The target is a PRD domain-containing protein from Algoriphagus, possibly a single domain of it: METKKINSEPLSYFLTLSPGILTETKDFLFDLMEETARAQSIPADRKEDRIYLISHLHRLFAGLEKQRQ

The starting binder is a nanobody: QVQLVESGGGVVQAGGSLRLSCAASGSISKYSILAWYRQAPGNVRRLVAAIYVGSDFINYEDSVRGRFTISRDNAENTVSLQMNSLKPEDTAIYYCNVKTGFRFSSNREESWGQGTQVTVSS

Predicted starting complex, target first:
């Protein structure tokens, strides 16, 4: 099964936004999970879906941060 | 799909502690959400605590925050709930739950245990 290539240009642009962008994004995503969990206006099943997706984005950026050393 | 068996429930006086354990019949490493729910008599089952394994983020119900601690052990395939400073309102059947994805995923797997009773006397 062939793996499709993903164009890296969007990531390259994102990395130019600040020297600490990967750390800043990772930390923001973690804070967003906390804010979502505490939000009174969000139904529980929507909270679960949102936190699930944000948690995997957080893992992605933590991995990219580690790769950059 | 794994089978889940809860243990560690019982009767305890207010202010006491209990540790619940959830043993899985197989590896829990594929699940992204590990949770405990509880159901008091006449009420719906409600979330107590969840681990979102991707980020190690932990969500607690407000009424248990600071008193309960959820944890997991992938080597032992267990999910645990340490319950401290127990109150009569914590009386419920506690259920272990694991999920692979969000509710819209076509590959979502979910398992529930049979429950363990926790009774907190005043």
């Amino acid at each position: 099964m062939e793996t499709k290539k993903i164009n890296s240009e969007p990531l390259s642009y994102f990395l130019t936004l600040s020297p600490g962008i990967l750390t800043e994004t990772k930390d923001f995503l973690f804070d967003l999970m906390e804010e979502t969990a505490r939000a009174q206006s969000i139904p529980a099943d929507r909270k679960e879906d949102r936190i699930y997706l944000i948690s995997h984005l957080h893992r992605l950026f933590a991995g990219l941060e580690k790769q950059r050393q | 799909q794994v089978q889940l068996v809860e243990s560690g429930g019982g009767v305890v006086q207010a202010g006491g502690s209990l540790r619940l354990s959830c043993a899985a019949s197989g590896s829990i490493s594929k699940y992204s959400i590990l949770a405990w729910y509880r159901q008091a008599p006449g009420n719906v089952r409600r979330l107590v605590a969840a681990i979102y394994v991707g980020s190690d983020f932990i969500n607690y119900e407000d009424s248990v925050r600071g008193r309960f601690t959820i944890s997991r052990d992938n080597a032992e395939n267990t999910v645990s709930l340490q319950m401290n400073s127990l109150k009569p309102e914590d009386t419920a059947i506690y259920y272990c739950n694991v999920k692979t994805g969000f509710r819209f995923s076509s590959n979502r797997e979910e398992s529930w245990g049979q429950g363990t009773q926790v009774t907190v006397s005043s």

The site is mostly helical. It includes the target's nonpolar F30, M33, A37 and I51, the acidic D45, E48 and D49, the aromatic Y52, and a polar stretch of S55, H56, H58 and R59. Residues are numbered sequentially along each chain, not by an antibody scheme. All structures and binding changes here come from computation, not experiment. Each variant is built on and compared with the working design, the best so far.

What do Y52F and S55F do in the binder's CDR2? The variant is predicted to bind far worse, with no reliable pose. Binder Y52 rests against target I51 and Y52, and binder S55 against target M33, S55 and H58. Both substitutions remove a hydroxyl, and the new ring at 55 may be too bulky.

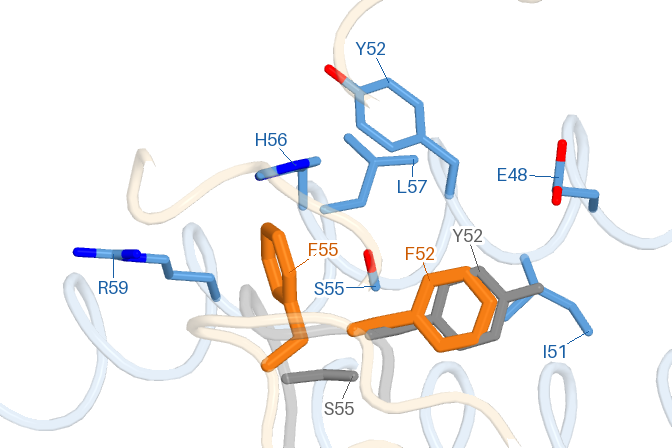
Y52F and S55F are overlaid on the earlier pose near target I51, Y52 and S55, with old side chains gray, new ones orange and target residues blue. Here and below, any dashes link polar atoms that lie close in one sampled model; the text counts only contacts that most of the models share.

How does the binder fare with S55Y and, in CDR3, K99R? This pair is predicted to be very damaging, and the model cannot place the binder confidently. Arginine keeps the charge that lets K99 form a salt bridge with target E48, so another large ring at 55 is the likelier cause, though neither is tested alone.

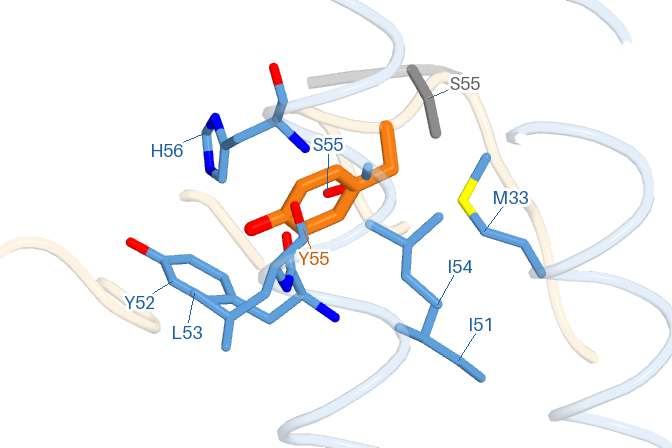
S55Y is overlaid on the earlier pose near target M33, I51 and S55.

What if the binder takes Y52R and, in CDR3, G101L? Predicted binding is much worse, without a dependable pose. Arginine replaces a ring suited to target I51 and Y52 with a flexible charge. Leucine adds bulk where glycine only grazes target Y52. Either could disturb the fit.

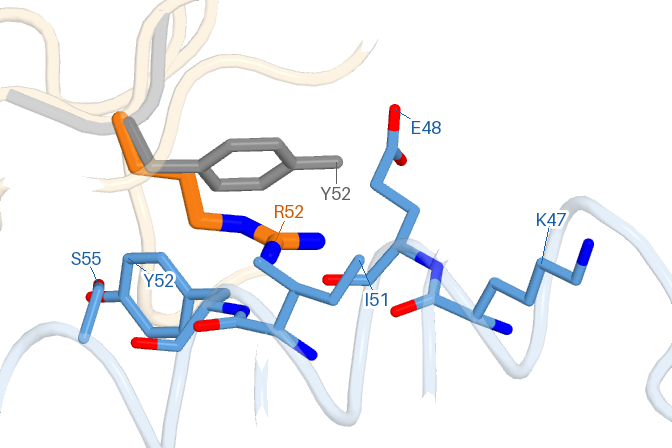
Y52R is overlaid on the earlier pose near target E48, I51 and Y52.

What comes of S55V with F102L in CDR3? They are predicted to be highly damaging, again leaving the pose uncertain. Valine puts a branched, nonpolar group where serine meets target H58, while leucine reshapes the side chain lying against target D49, Y52 and L53. Their effects cannot be separated.

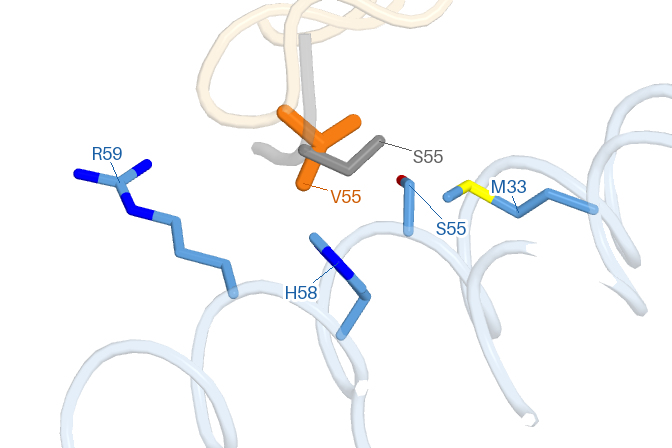
S55V is shown with target M33, S55, H58 and R59.

What is the effect of G54A in CDR2 with S106P in CDR3? The variant is predicted to bind far better and becomes the working design. Glycine 54 only brushes target S55, H56 and R59, whereas alanine packs against them, plausibly filling a small gap. Position 106 has no lasting target contact before or after, but proline could help by stiffening the loop. The gain comes despite a lost hydrogen bond from binder S32 to target H56.

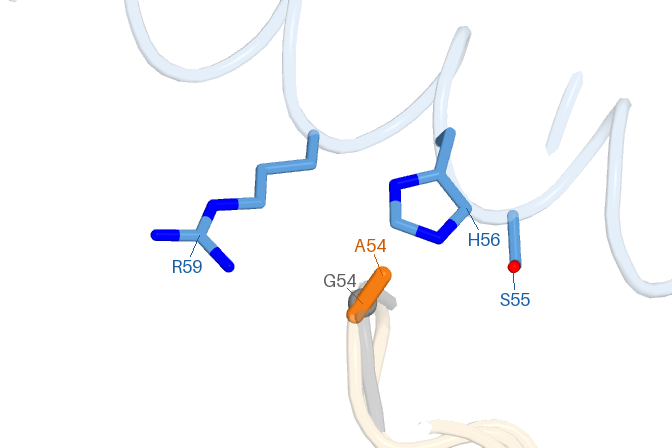
G54A is shown with target S55, H56 and R59.

Where do S32G in CDR1 and S55R lead? The result is predicted to bind worse and is dropped. Glycine gives up most of serine's contact with target Y52. Arginine 55 hydrogen-bonds to target H58 and reaches R59, but leaves target M33 and S55, and binder A54 loses contact with target R59. Bringing two positive charges together may add to the cost.

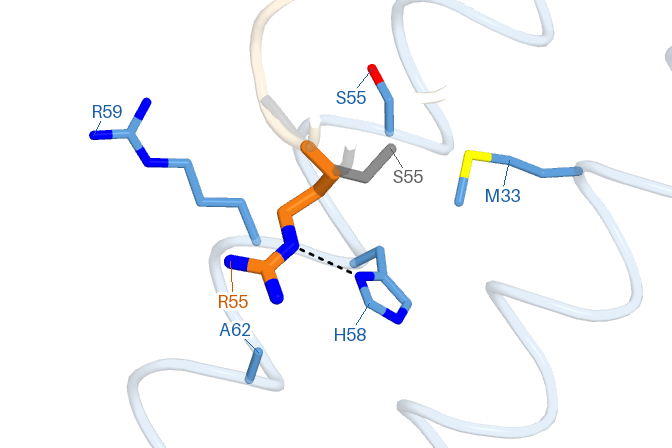
S55R is shown with target M33, S55, H58 and R59.

How do K30S in CDR1 and A54P compare? They are predicted to be tolerated, with no real gain, so neither is kept. Neither residue at 30 holds on to the target. Proline covers target S55, H56 and R59 as alanine does, suggesting that another compact, nonpolar residue fits. Binder S32 regains its hydrogen bond to target H56.

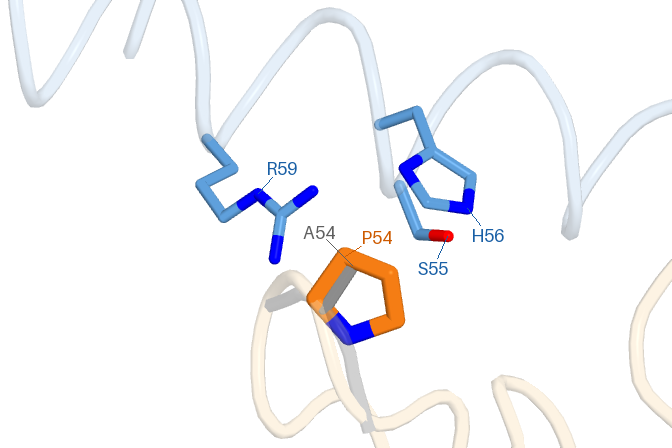
A54P is shown with target S55, H56 and R59.

What follows from S32D and, in CDR2, N59D? Predicted binding is about the same, and the working design stands. Aspartate 32 still lies against target Y52, and aspartate 59 against target A37. Both are near the size of the residues they replace, which may matter more here than charge.

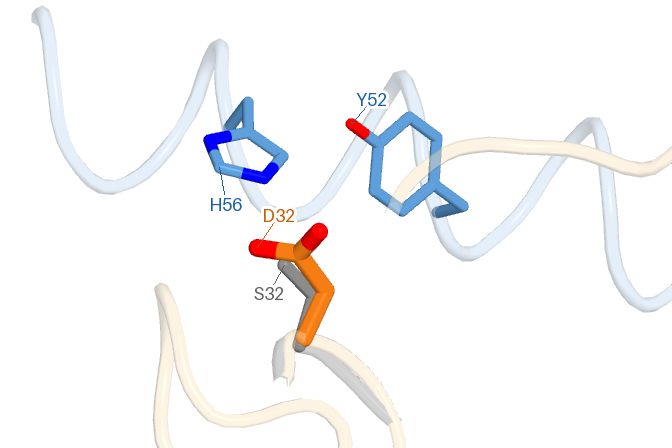
S32D is shown with target Y52 and H56.

What happens with I33T in CDR1 and K99N? This variant is predicted to bind much worse. Isoleucine packs against target E48 and Y52, but the smaller threonine only skims Y52. Asparagine, short and neutral, loses lysine's salt bridge to target E48 and finds no stable replacement. Losing both holds on E48 probably explains the decline.

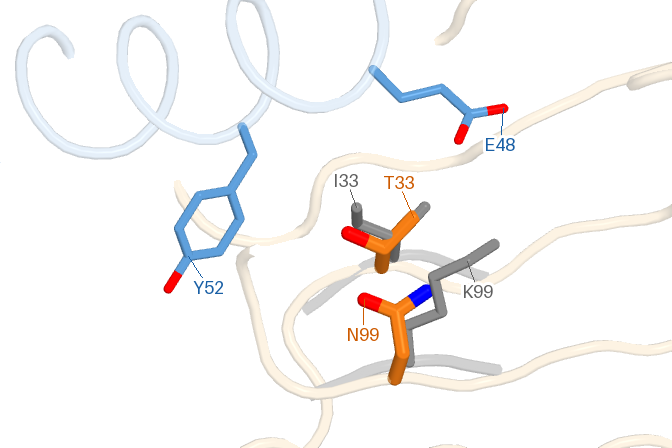
I33T and K99N are shown with target E48 and Y52.

How does A54S with G101W turn out? The combination is predicted to be severely damaging. Serine stays against target H56 and R59 and hydrogen-bonds to target S55. Tryptophan spreads over target E48, D49 and Y52, hydrogen-bonding to E48. However, binder F102 loses target D49 and L53, and binder R103 stops packing on target D45, so the large ring may be displacing its own loop.

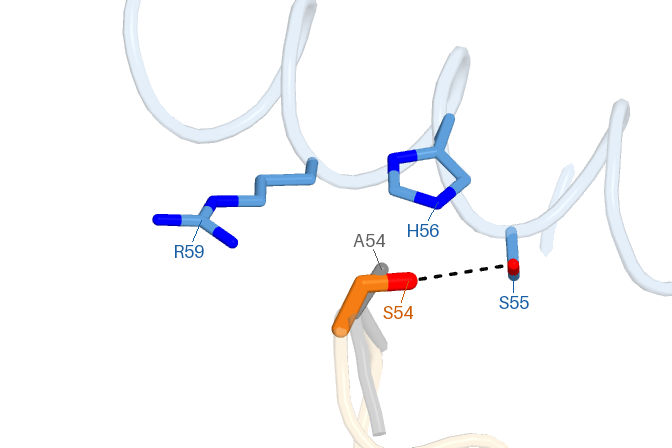
A54S is shown with target S55, H56 and R59.

What about S32P with R103A in CDR3? Binding is predicted to be worse. Proline preserves the contact with target Y52. Alanine, however, loses arginine's salt bridges to target D45 and D49, leaving a backbone hydrogen bond to D49. Removing a positive charge beside this acidic patch is the more apparent cost.

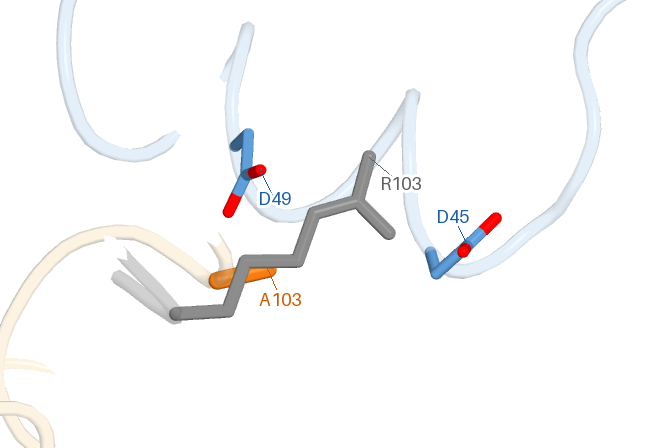
R103A is shown with target D45 and D49.

How do K99D and F102D affect the binder? They are predicted to be very damaging, and no credible pose emerges. The lysine paired with target E48 and the ring against target D49, Y52 and L53 both become acids. Repulsion from the acidic patch is a likely reason.

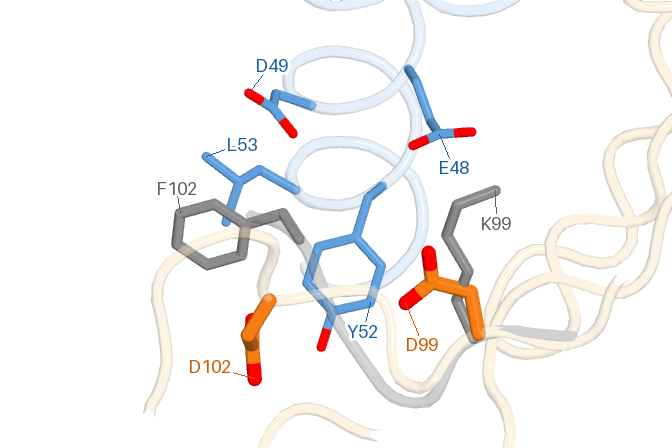
K99D and F102D are overlaid on the earlier pose near target E48, D49, Y52 and L53.

What do I33W and A54W bring? The variant is predicted to bind far worse, with its placement unresolved. Isoleucine already sits against target E48 and Y52, and alanine against target S55, H56 and R59. One or both spaces are probably too small for tryptophan.

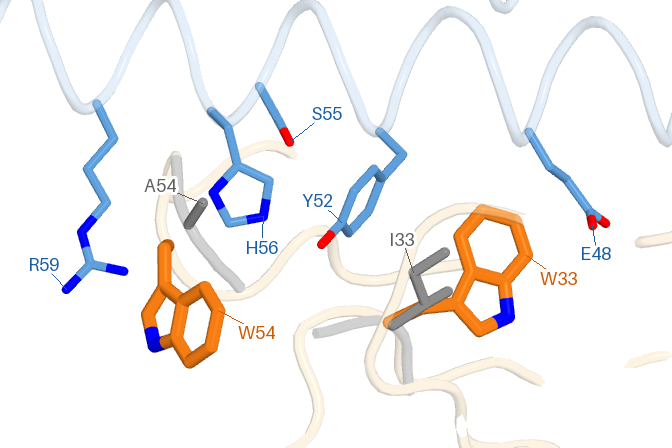
I33W and A54W are shown with target E48, Y52, S55, H56 and R59.

What results from I58L in CDR2 and F104S in CDR3? The pair is predicted to be advantageous, and both enter the working design. Position 58 makes no persistent target contact with either residue, and serine drops phenylalanine's glancing touch on target D49. The contacts do not explain the improvement.

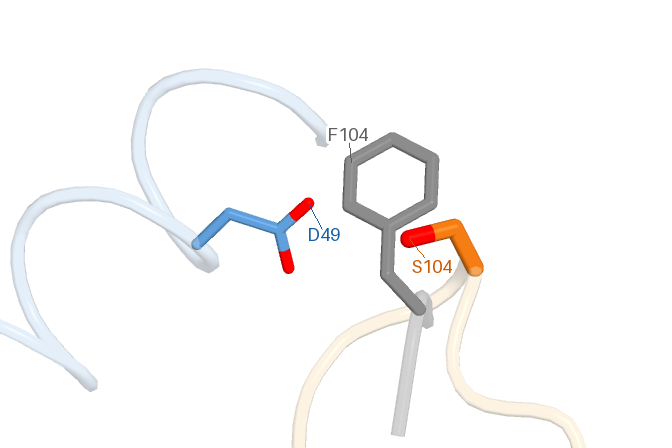
F104S is shown with target D49.

How does S55R behave alongside S32T? Predicted binding is far worse. Threonine keeps serine's contact with target Y52. Arginine again hydrogen-bonds to target H58 and lies against R59, at the expense of contact with target S55. Two losses with different partners point toward the arginine, despite its hydrogen bond.

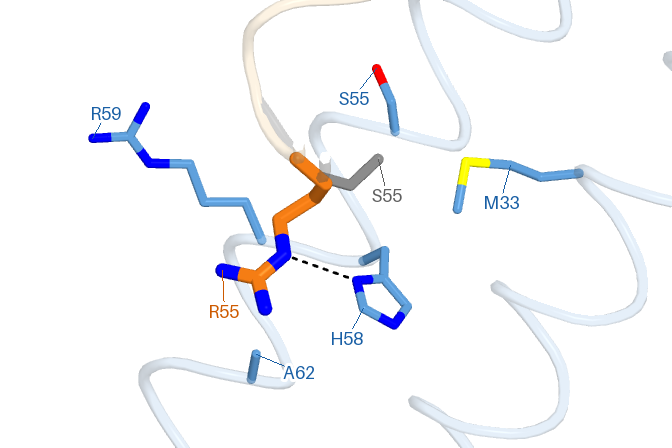
S55R is shown with target S55, H58 and R59.

What is the outcome of N59W with F102Y? These substitutions are predicted to be strongly damaging. Tryptophan keeps the contact with target A37 and hydrogen-bonds to its backbone, while tyrosine meets target D49, Y52 and L53 as phenylalanine does. Binder R103 loses its backbone hydrogen bond to target D49, but the contacts hardly account for so large a drop.

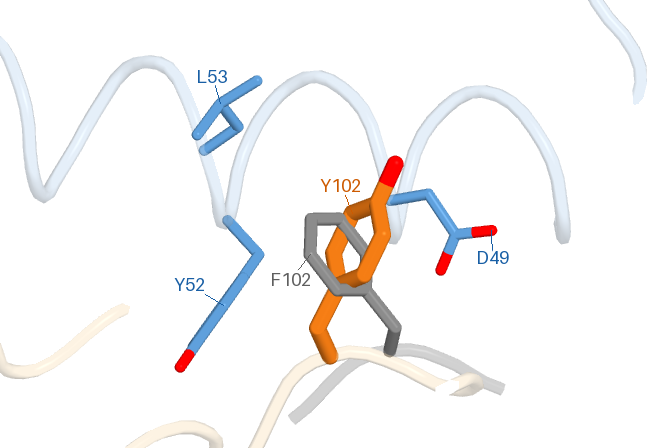
F102Y is shown with target D49, Y52 and L53.

What does I33K do together with G101W? The variant is predicted to bind much worse. Lysine gains a salt bridge to target E48 but abandons target Y52. Tryptophan packs and hydrogen-bonds with target D49 and Y52. Once more, binder F102 comes off target D49 and L53, and binder R103 stops packing on target D45, which strengthens the inference that bulk at 101 distorts CDR3.

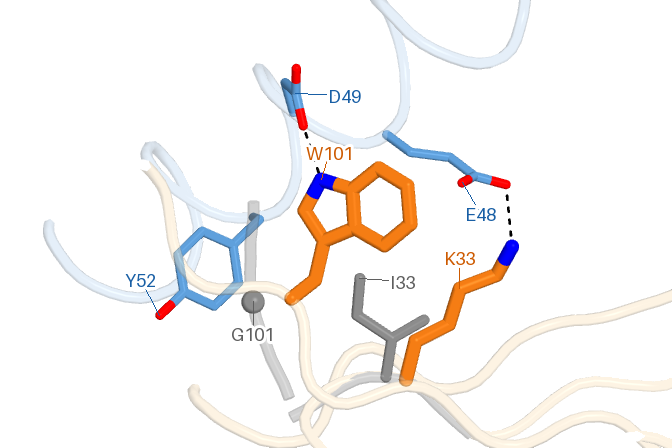
I33K and G101W are shown with target E48, D49 and Y52.

How do S29E in CDR1 and F102P work out? They are predicted to be advantageous and are carried forward. Position 29 has no sustained target contact either way. Proline keeps target D49 and Y52 and trades L53 for E48. Binder R103 shifts its backbone hydrogen bond from target D49 to E48 and no longer packs on D45, while binder K99 loses packing on target E48 but keeps the salt bridge. Binder S55 gains hydrogen bonds to target H58 and the backbone of target S55. Proline may reshape CDR3 so that the binder seats better, though the glutamate could contribute.

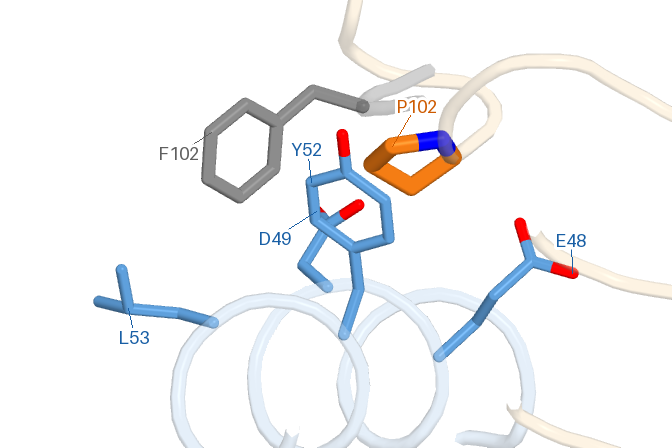
F102P is shown with target E48, D49, Y52 and L53.

This working design is the best overall, carrying S29E, G54A, I58L, F102P, F104S and S106P. It is predicted to bind far better than the start, with a confidently modelled interface.

Its sequence is: QVQLVESGGGVVQAGGSLRLSCAASGSIEKYSILAWYRQAPGNVRRLVAAIYVASDFLNYEDSVRGRFTISRDNAENTVSLQMNSLKPEDTAIYYCNVKTGPRSSPNREESWGQGTQVTVSS

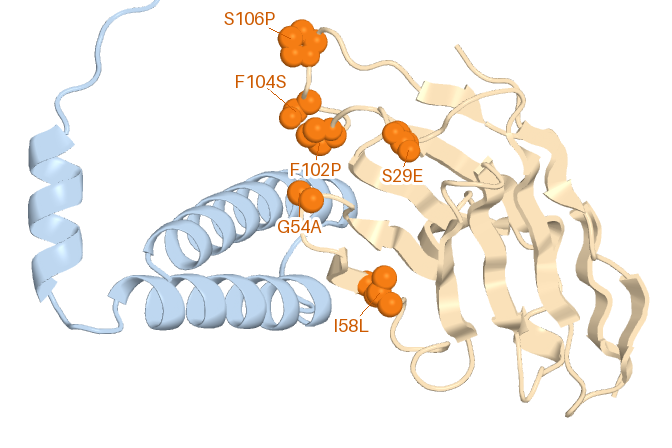
The final complex shows the target in pale blue and the binder in pale orange, with side chains that differ from the start as orange spheres.

The predictions favor a close fit of modest side chains, although paired substitutions leave individual credit uncertain. Target Y52 is central, surrounded by binder S32, I33, Y52 and P102, with nonpolar packing preferred at 33. Binder F57, never varied, covers the patch around target F30, M33, A37 and I51. Facing target S55, H56, H58 and R59, the binder does best with alanine or proline at 54 and a small hydrogen-bonding serine at 55.

At the target's acidic patch, the predictions favor binder K99 paired with E48 and a compact proline at 102. Arginine remains preferable to alanine at binder 103, although in the final model its backbone bonds to target E48, while binder S104 hydrogen-bonds to target D49. They disfavor bulk at binder 54, 55 and 101, loss of the charge at 99, acids facing the acidic patch, and new hydrogen bonds or salt bridges that cost existing packing.